Side-chain swaps in a nanobody against an HPF/RaiA family protein

The starting design is a 121-residue nanobody, modelled against the strands of an HPF/RaiA family ribosome-associated protein from Bacteroidota.

Target sequence: MKIQFNTDNNIKGSEKFREPLITMLSEELSRFSDKISRLEVFLTDETGKKNGQMDKRCVLEARIAGRQPVAVKSKADTIHKAVDVAVDKLKNSLTTKLDRRKNHVKKSES

Starting design: QWQLVESGGGLVQAGGSLRLSCTASGRTSSDDYVGWYRQTAGNEREWVAFIHDNGGTVYADSVKGRFTISRDNAKNTVYLQMNSLKPEDTAVYYCARLEVDEDTGLSGLYWGQGTPVTVSS

Folding the sequences together gives this model.
């Protein structure tokens, strides 16, 4: 799974938080790593507000071979928290979209 | 029911400019991110640029400094101004929106039909 960070001009010094976030995303999405070919991370900061009052935005787009991409969005007061919220949303979406067969089997046992 | 309509594609010489438009009609969410993707034959769609409703923009490295995304919220239209075009920019360009997926309640990507852009050298 390849992880690509994409930031707007309002986000500076991304190298310091990029590596910890790549590690966290890789760990959180590890059970989907054979299905996700590419994860695009989009980070934006609303128009230069001081102190970042809930103005950090994250979009995660997971590209899955043979399927439509899965994408989620979040906002938070820090970049790390925005990514953290978004990855939780992405895990739930991937579970729903990719584990439909398992859900079918669970229902059919009764 | 809404749909996305792209326009503004065509044939242009390298170094030239084009402006693509993406108009959404019908219901739209105020928090949606709108973006442009492009696709060459035999490849997956490639992200180009995004803009969200509060003005934040994100660009792929291959287009930074050459492309500018903007929006007119009153018209539900997003523009991609493409300057200093290169033959490598030749692709079908798709407008995409991040909307709530009715099946899961999560955000999903929704695409227009695409507008072809050809950049000759």
């Amino acid at each position: 799974m390849k992880i690509q960070f994409n930031t707007d001009n309002n986000i500076k010094g991304s190298e310091k938080f990029r590596e910890p976030l790549i590690t966290m995303l890789s760990e959180e999405l590890s059970r989907f790593s054979d299905k996700i070919s590419r994860l695009e991370v989009f980070l934006t900061d609303e128009t230069g507000k001081k102190n970042g009052q809930m103005d950090k935005r994250c979009v995660l787009e997971a590209r899955i071979a043979g399927r439509q991409p899965v994408a989620v969005k979040s906002k938070a007061d820090t970049i790390h928290k925005a990514v953290d919220v978004a990855v939780d949303k992405l895990k739930n979406s991937l579970t729903t979209k990719l584990d439909r067969r398992k859900n079918h089997v669970k229902k059919s046992e009764s | 029911q809404w749909q996305l309509v792209e326009s503004g594609g065509g044939l242009v010489q390298a170094g030239g400019s084009l402006r693509l438009s993406c108009t959404a009609s019908g219901r739209t969410s105020s928090d949606d991110y709108v973006g442009w993707y492009r696709q060459t034959a035999g490849n997956e769609r490639e992200w180009v640029a995004f803009i969200h409703d509060n003005g934040g923009t994100v660009y792929a490295d291959s287009v930074k400094g050459r492309f500018t995304i903007s929006r007119d919220n009153a018209k539900n239209t997003v523009y991609l101004q493409m300057n200093s075009l290169k033959p490598e920019d030749t692709a079908v360009y798709y407008c995409a929106r991040l909307e709530v997926d009715e099946d899961t309640g999560l955000s999903g990507l929704y695409w227009g039909q695409g507008t072809p852009v050809t950049v000759s050298s």

All structures, and the effect of every swap, are computed predictions rather than measurements. Numbering runs sequentially along each chain, not by an antibody scheme.

The binder's W47, F50 and V58 gather around target F42, while its Y33 and L98 cover target V59. Binder D32 forms a salt bridge with target K73, and binder Y37 hydrogen-bonds to target E61. CDR3 also reaches a target helix at S93. This design is the first running best.

Candidate 1 combines D31E, at a CDR1 position without steady contact, and V58H, replacing a CDR2 valine against target N6, T7 and F42. How does its predicted binding compare?

Prediction: It binds more weakly than the running best. No reliable pose emerges, so contacts cannot explain the loss.

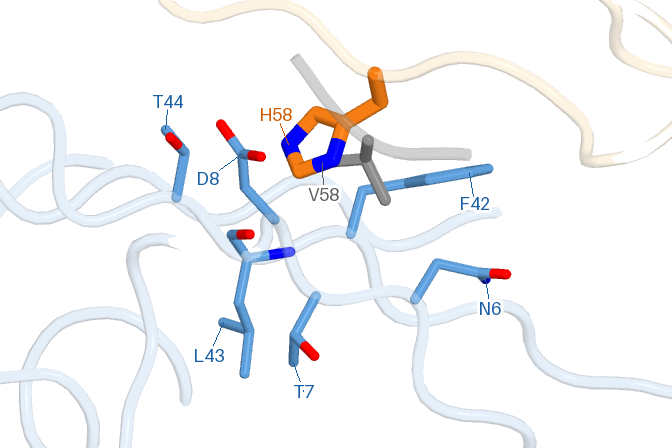
V58H near target N6, T7 and F42, with the old side chain gray, the new one orange and target residues blue. These views use one predicted model apiece and draw its polar contacts as dashes; a bond that most other predictions lack is treated as absent in the text.

Candidate 2 carries G56Q in CDR2 and S107M in CDR3. The glycine grazes target D8 and T44; the serine rests on target V72. What is the predicted verdict?

Prediction: Unfavourable; binding goes down. Both swaps add bulk, but with the pose uncertain, crowding is only a guess.

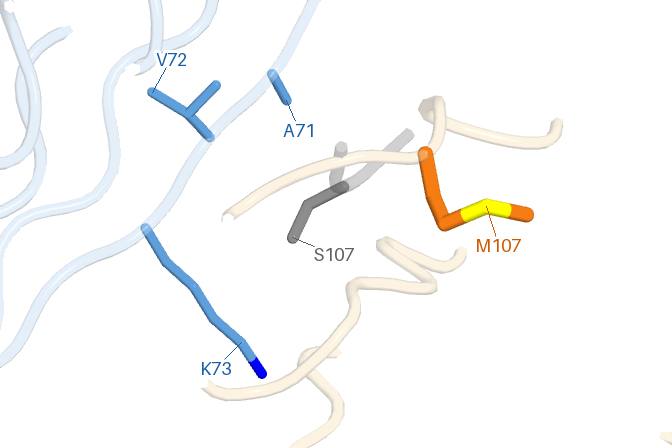
S107M beside target A71, V72 and K73.

Candidate 3 pairs D31E with Y33W, enlarging a CDR1 ring that lies on target R57, V59 and K73. Does predicted affinity improve?

Prediction: No, affinity drops. The complex is too uncertain to show which swap is responsible.

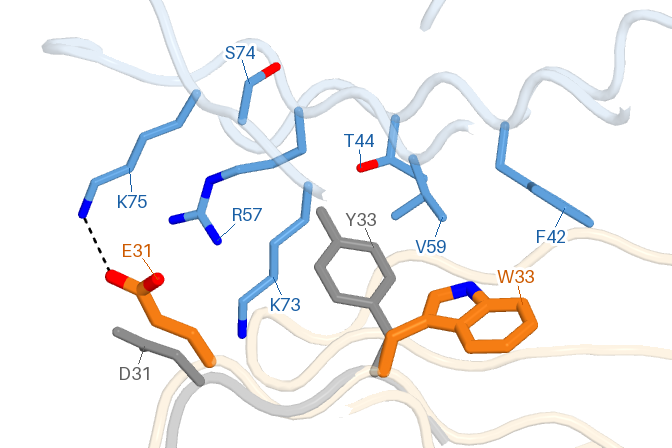
Y33W and D31E with target R57, V59 and K73.

Candidate 4 makes the valine beside target F42 polar with V58N, and the serine on target V72 aromatic with S107Y. Is modelled binding enhanced?

Prediction: No, it is diminished. Neither new side chain can be placed reliably, leaving the cause open.

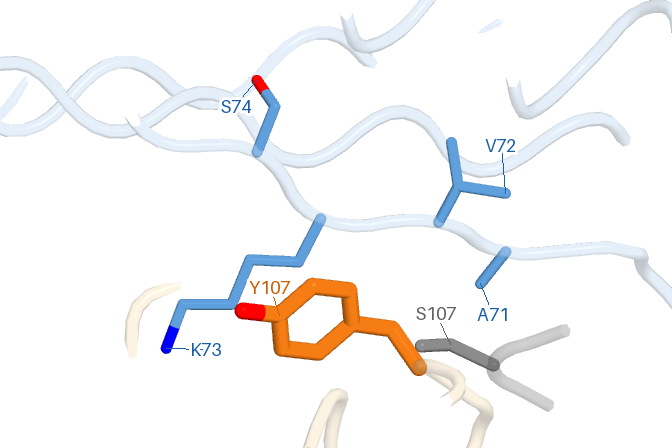
S107Y near target A71, V72 and K73.

Candidate 5 combines F50W, enlarging the CDR2 ring on target F42, with S107R beside target V72. Would this be expected to help or hurt?

Prediction: Hurt, with no dependable pose. Arginine might sit poorly near target K73, but the tryptophan could equally be responsible.

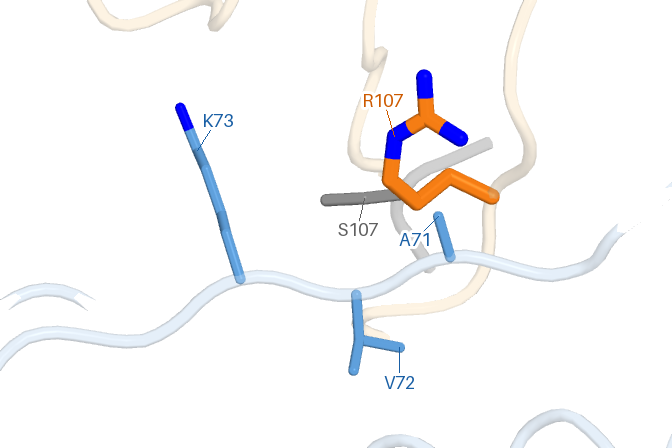
S107R alongside target A71, V72 and K73.

Candidate 6 is H52F alone, replacing a CDR2 histidine that leans on target R57. How does it compare with the running best in predicted binding?

Prediction: It binds more tightly and becomes the running best. F52 keeps target R57 and adds F42, T44 and V59. Binder E44 gains a salt bridge to target R63, and binder N54 now meets target R57. A nonpolar ring probably suits this largely hydrophobic patch better than histidine does.

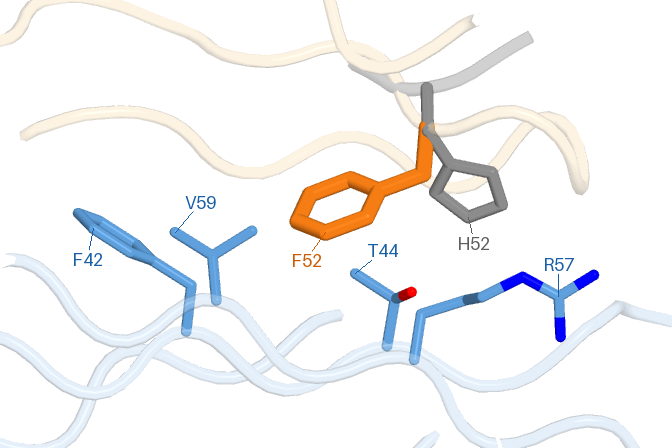
H52F among target F42, T44, R57 and V59.

Candidate 7 adds a hydroxyl to that ring with F52Y, while L106H replaces a CDR3 leucine now resting on target T96. What verdict would you predict?

Prediction: Unfavourable; binding falls. Both positions become more polar, which may matter, but there is no trustworthy pose to check.

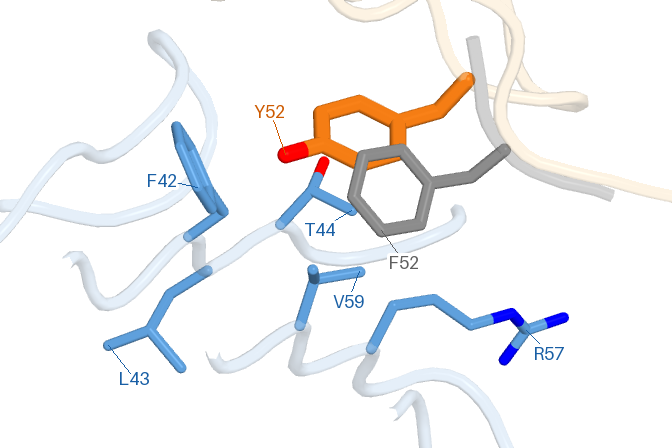
F52Y with target F42, T44, R57 and V59.

Candidate 8 is N54Y, at a CDR2 asparagine lying against target E46 and R57. Is affinity expected to improve?

Prediction: No, it drops. Y54 retains both neighbours, reaches target D45 and hydrogen-bonds to target T44, while binder S107 loses target V72. The local gains may come at the expense of fit elsewhere.

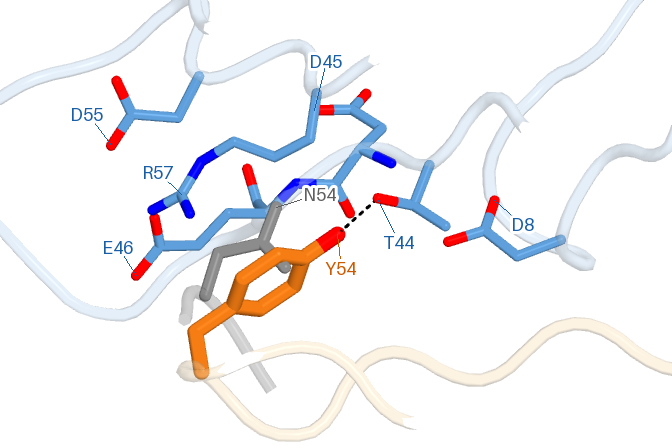
N54Y near target T44, D45, E46 and R57.

Candidate 9 changes two CDR3 neighbours with S107R and G108Q. The serine contacts target V72, and the glycine skims target A71. Is predicted binding enhanced?

Prediction: No, it is diminished, and the pose is uncertain. Target K73 and K97 could repel arginine, though that swap is not isolated here.

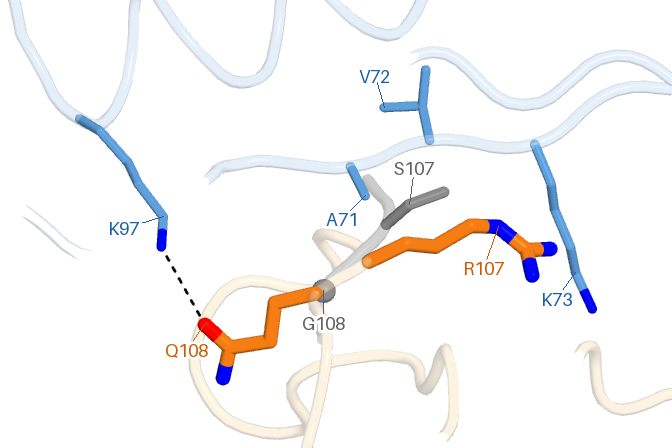
S107R and G108Q with target A71, V72, K73 and K97.

Candidate 10 carries N54T, at the asparagine against target E46 and R57, and G56E, at the glycine brushing target D8 and T44. Should we expect help or harm?

Prediction: Considerable harm. Glutamate near target D8 could bring repulsion, and losing glycine could strain the loop, but no reliable pose supports either idea.

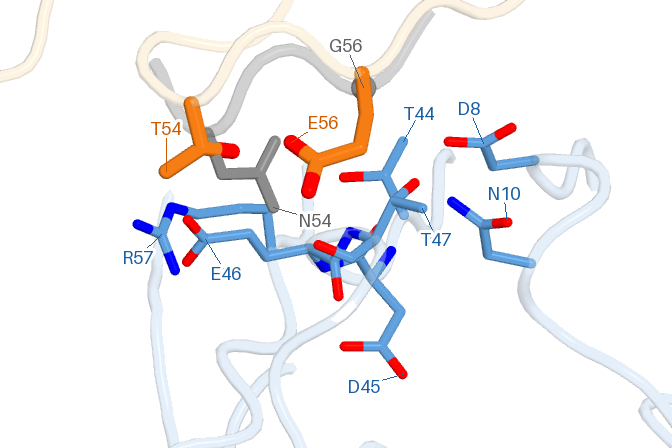
N54T and G56E, overlaid on the earlier design's pose, near target D8, T44, E46 and R57.

Candidate 11 combines D31F and L106I. The aspartate just reaches target K73, and the leucine lies on target T96. How does modelled binding compare?

Prediction: It binds about as well as the running best, which stays unchanged. F31 finds no steady partner and I106 keeps target T96, so the interface seems little disturbed.

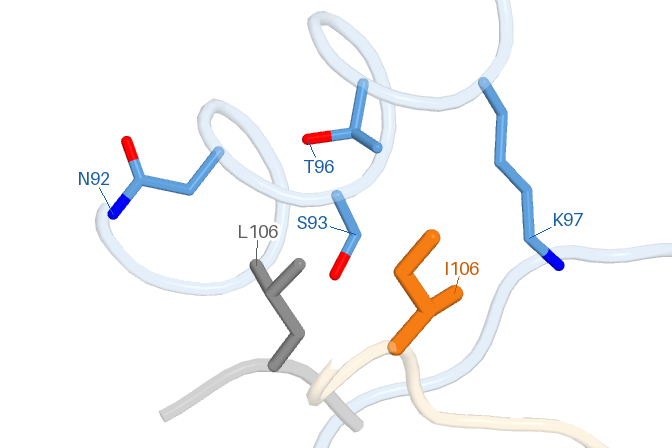
L106I beside target S93, T96 and K97.

Candidate 12 pairs Y33P, removing the ring on target V59 and K73, with G108E, at the glycine skimming target A71. What is the predicted verdict?

Prediction: Favourable; binding goes up, and both swaps join the running best. P33 keeps both contacts, while E108 forms a salt bridge with K97 on the target helix. The charge pair is a plausible cause, and proline may steady CDR1, but their contributions cannot be separated.

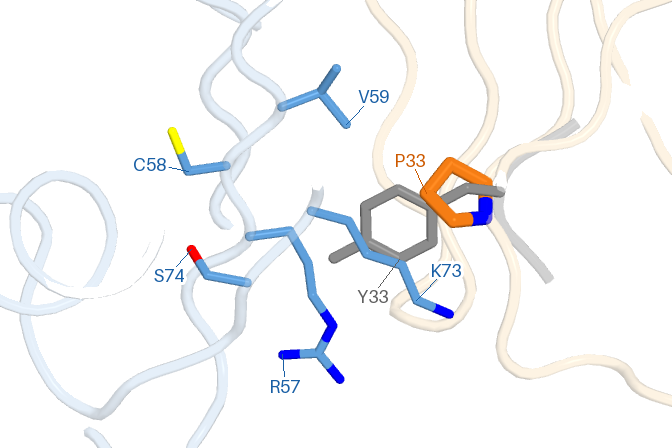
Y33P near target R57, V59 and K73.

Candidate 13 is S107D. The serine currently touches target V72 and has a backbone hydrogen bond with target K97. Does computed affinity improve?

Prediction: Yes, and this becomes the running best. D107 sits against target V72 and K73, hydrogen-bonds to the latter's backbone and forms a salt bridge with target K89. Binder D53 also pairs with target K75, and binder L98 gains a backbone hydrogen bond to target K73. A short acid seems well matched to these lysine-rich surroundings.

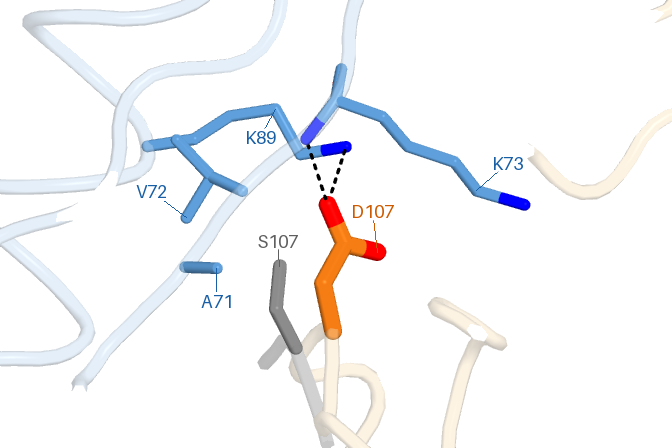
S107D with target V72, K73 and K89.

Candidate 14 makes two CDR3 swaps, E99A and L109M. The glutamate grazes target K73, and the leucine rests on target A71. Is predicted binding enhanced?

Prediction: Yes, and both swaps carry forward. A99 still only grazes target K73, M109 lightly brushes target E61 and A71, and binder N54 loses a hydrogen bond to target T44. These contacts do not explain the gain.

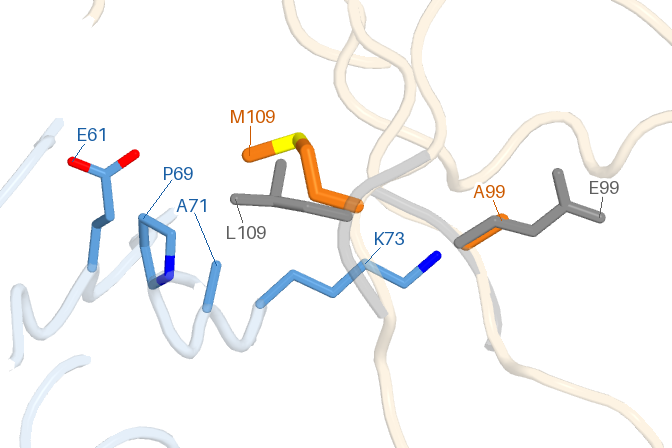
L109M and E99A near target E61, A71 and K73.

Candidate 15 combines V58N and L98M. The valine now touches target T7 and D8, while the CDR3 leucine spans target V59, A71, V72 and K73. Would this help or hurt the modelled interaction?

Prediction: Hurt. M98 preserves the leucine's contacts; N58 keeps target T7, loses D8 and hydrogen-bonds to the backbone of target L43. Burying a polar amide or ordering a flexible methionine might cost more than it returns.

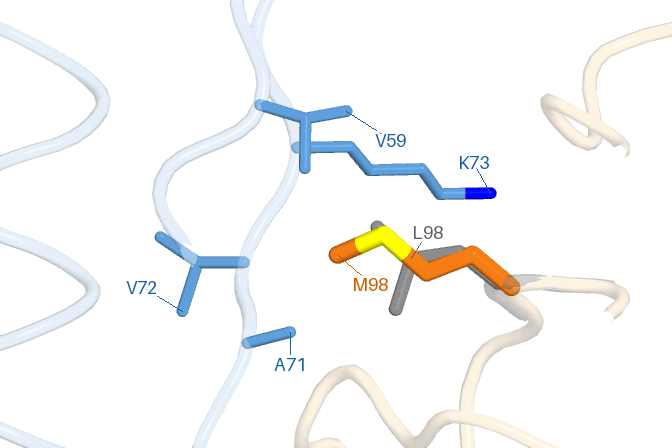
L98M among target V59, A71, V72 and K73.

Candidate 16 is F52Y alone, at the ring now covering target T44, R57 and V59. How does its predicted binding compare?

Prediction: It binds more weakly than the running best, although Y52 touches the same residues. The hydroxyl may shed water without finding a hydrogen-bond partner in exchange.

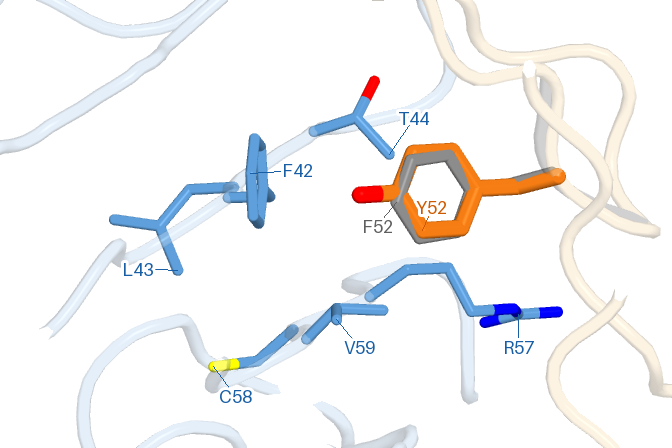
F52Y beside target F42, T44, R57 and V59.

Candidate 17 joins L98N, at the leucine spanning target V59 and A71 through K73, with D107H, at the aspartate paired with target K89. What verdict would you predict?

Prediction: Unfavourable; binding goes down. N98 merely skims target A71 and K73, and H107 keeps the aspartate's neighbours and backbone bond without the salt bridge. These losses probably outweigh gains elsewhere, including a salt bridge from binder E46 to target R38.

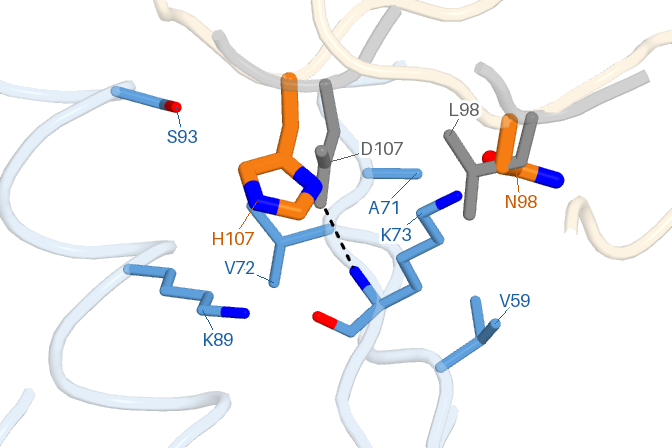
D107H and L98N with target V59, A71, K73 and K89.

Candidate 18 is P33D, putting an acid where proline meets target V59 and K73. Does predicted affinity improve?

Prediction: No, it drops. D33 scarcely reaches either residue, although binder D31 gains a backbone hydrogen bond to target K73 and binder F52 regains target F42. Nonpolar contact or loop shape seems to matter more here than a charge near lysine.

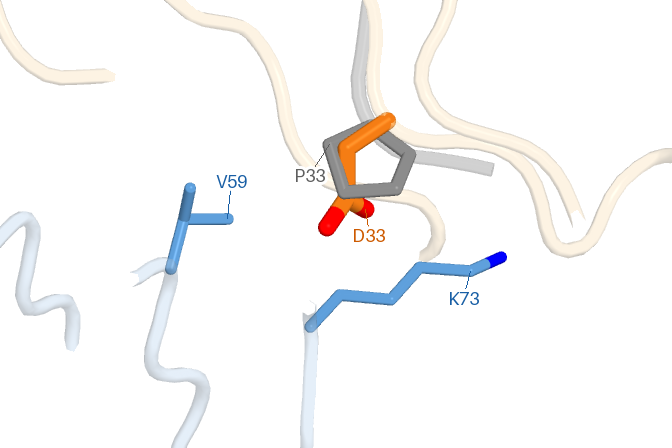
P33D next to target V59 and K73.

Candidate 19 pairs F52E, at the ring on target T44, R57 and V59, with T57Y, at a CDR2 threonine grazing target D8 and T44. Is modelled binding enhanced?

Prediction: No, it is diminished. E52 keeps target T44 and R57 but forms no salt bridge and loses V59, while binder Y57 makes only glancing contacts. Losing the phenylalanine is the likelier cause, despite new contacts such as binder F50 on target V59.

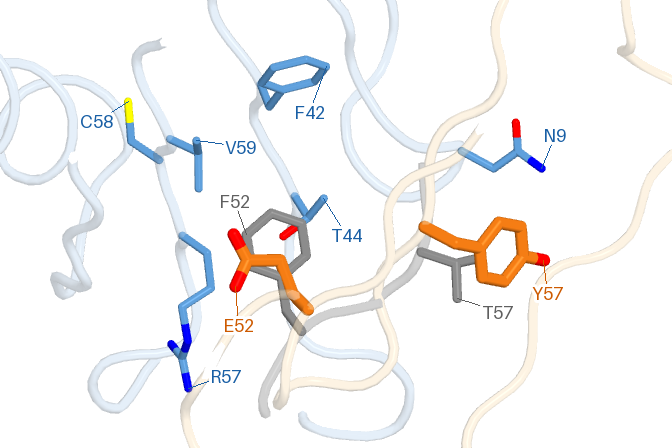
F52E and T57Y near target N9, T44, R57 and V59.

The overall best is candidate 14, carrying Y33P, H52F, E99A, S107D, G108E and L109M. It is predicted to bind far better than the start, with a confidently modelled interface.

Final design: QWQLVESGGGLVQAGGSLRLSCTASGRTSSDDPVGWYRQTAGNEREWVAFIFDNGGTVYADSVKGRFTISRDNAKNTVYLQMNSLKPEDTAVYYCARLAVDEDTGLDEMYWGQGTPVTVSS

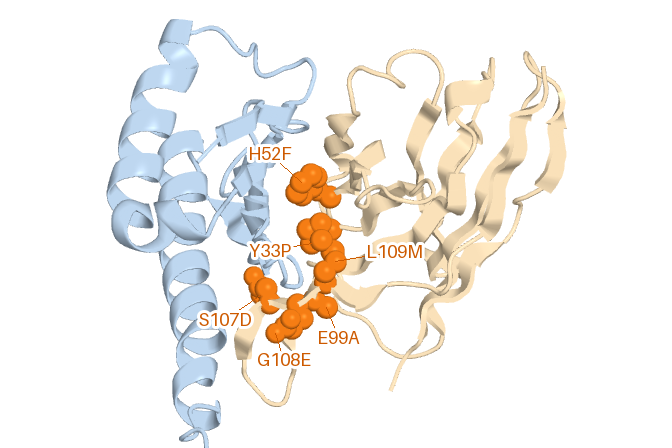
The whole final complex, with the target pale blue, the binder pale orange and side chains that differ from the start as orange spheres.

The predictions favour a nonpolar centre over the target's strands. Binder W47 and F50 cover target F42, and binder P33, F52 and L98 surround target V59. Single swaps support phenylalanine over histidine or tyrosine at binder position 52, and proline over aspartate at 33. The case for keeping binder V58 and L98 rests on paired swaps, and either leucine or isoleucine appears acceptable at 106.

Around that centre, they favour acids facing the target's basic residues, most clearly binder D107 against target K89 and, less certainly, binder E108 against target K97. The binder's D31, D32, E44 and D53 pair with target K75, K73, R63 and R57 respectively, and its Y37 hydrogen-bonds to target E61.

They argue against polar side chains in the centre and tyrosine at binder position 54. Bulky residues at 107 and replacements for binder G56 also fare poorly, though always alongside another swap.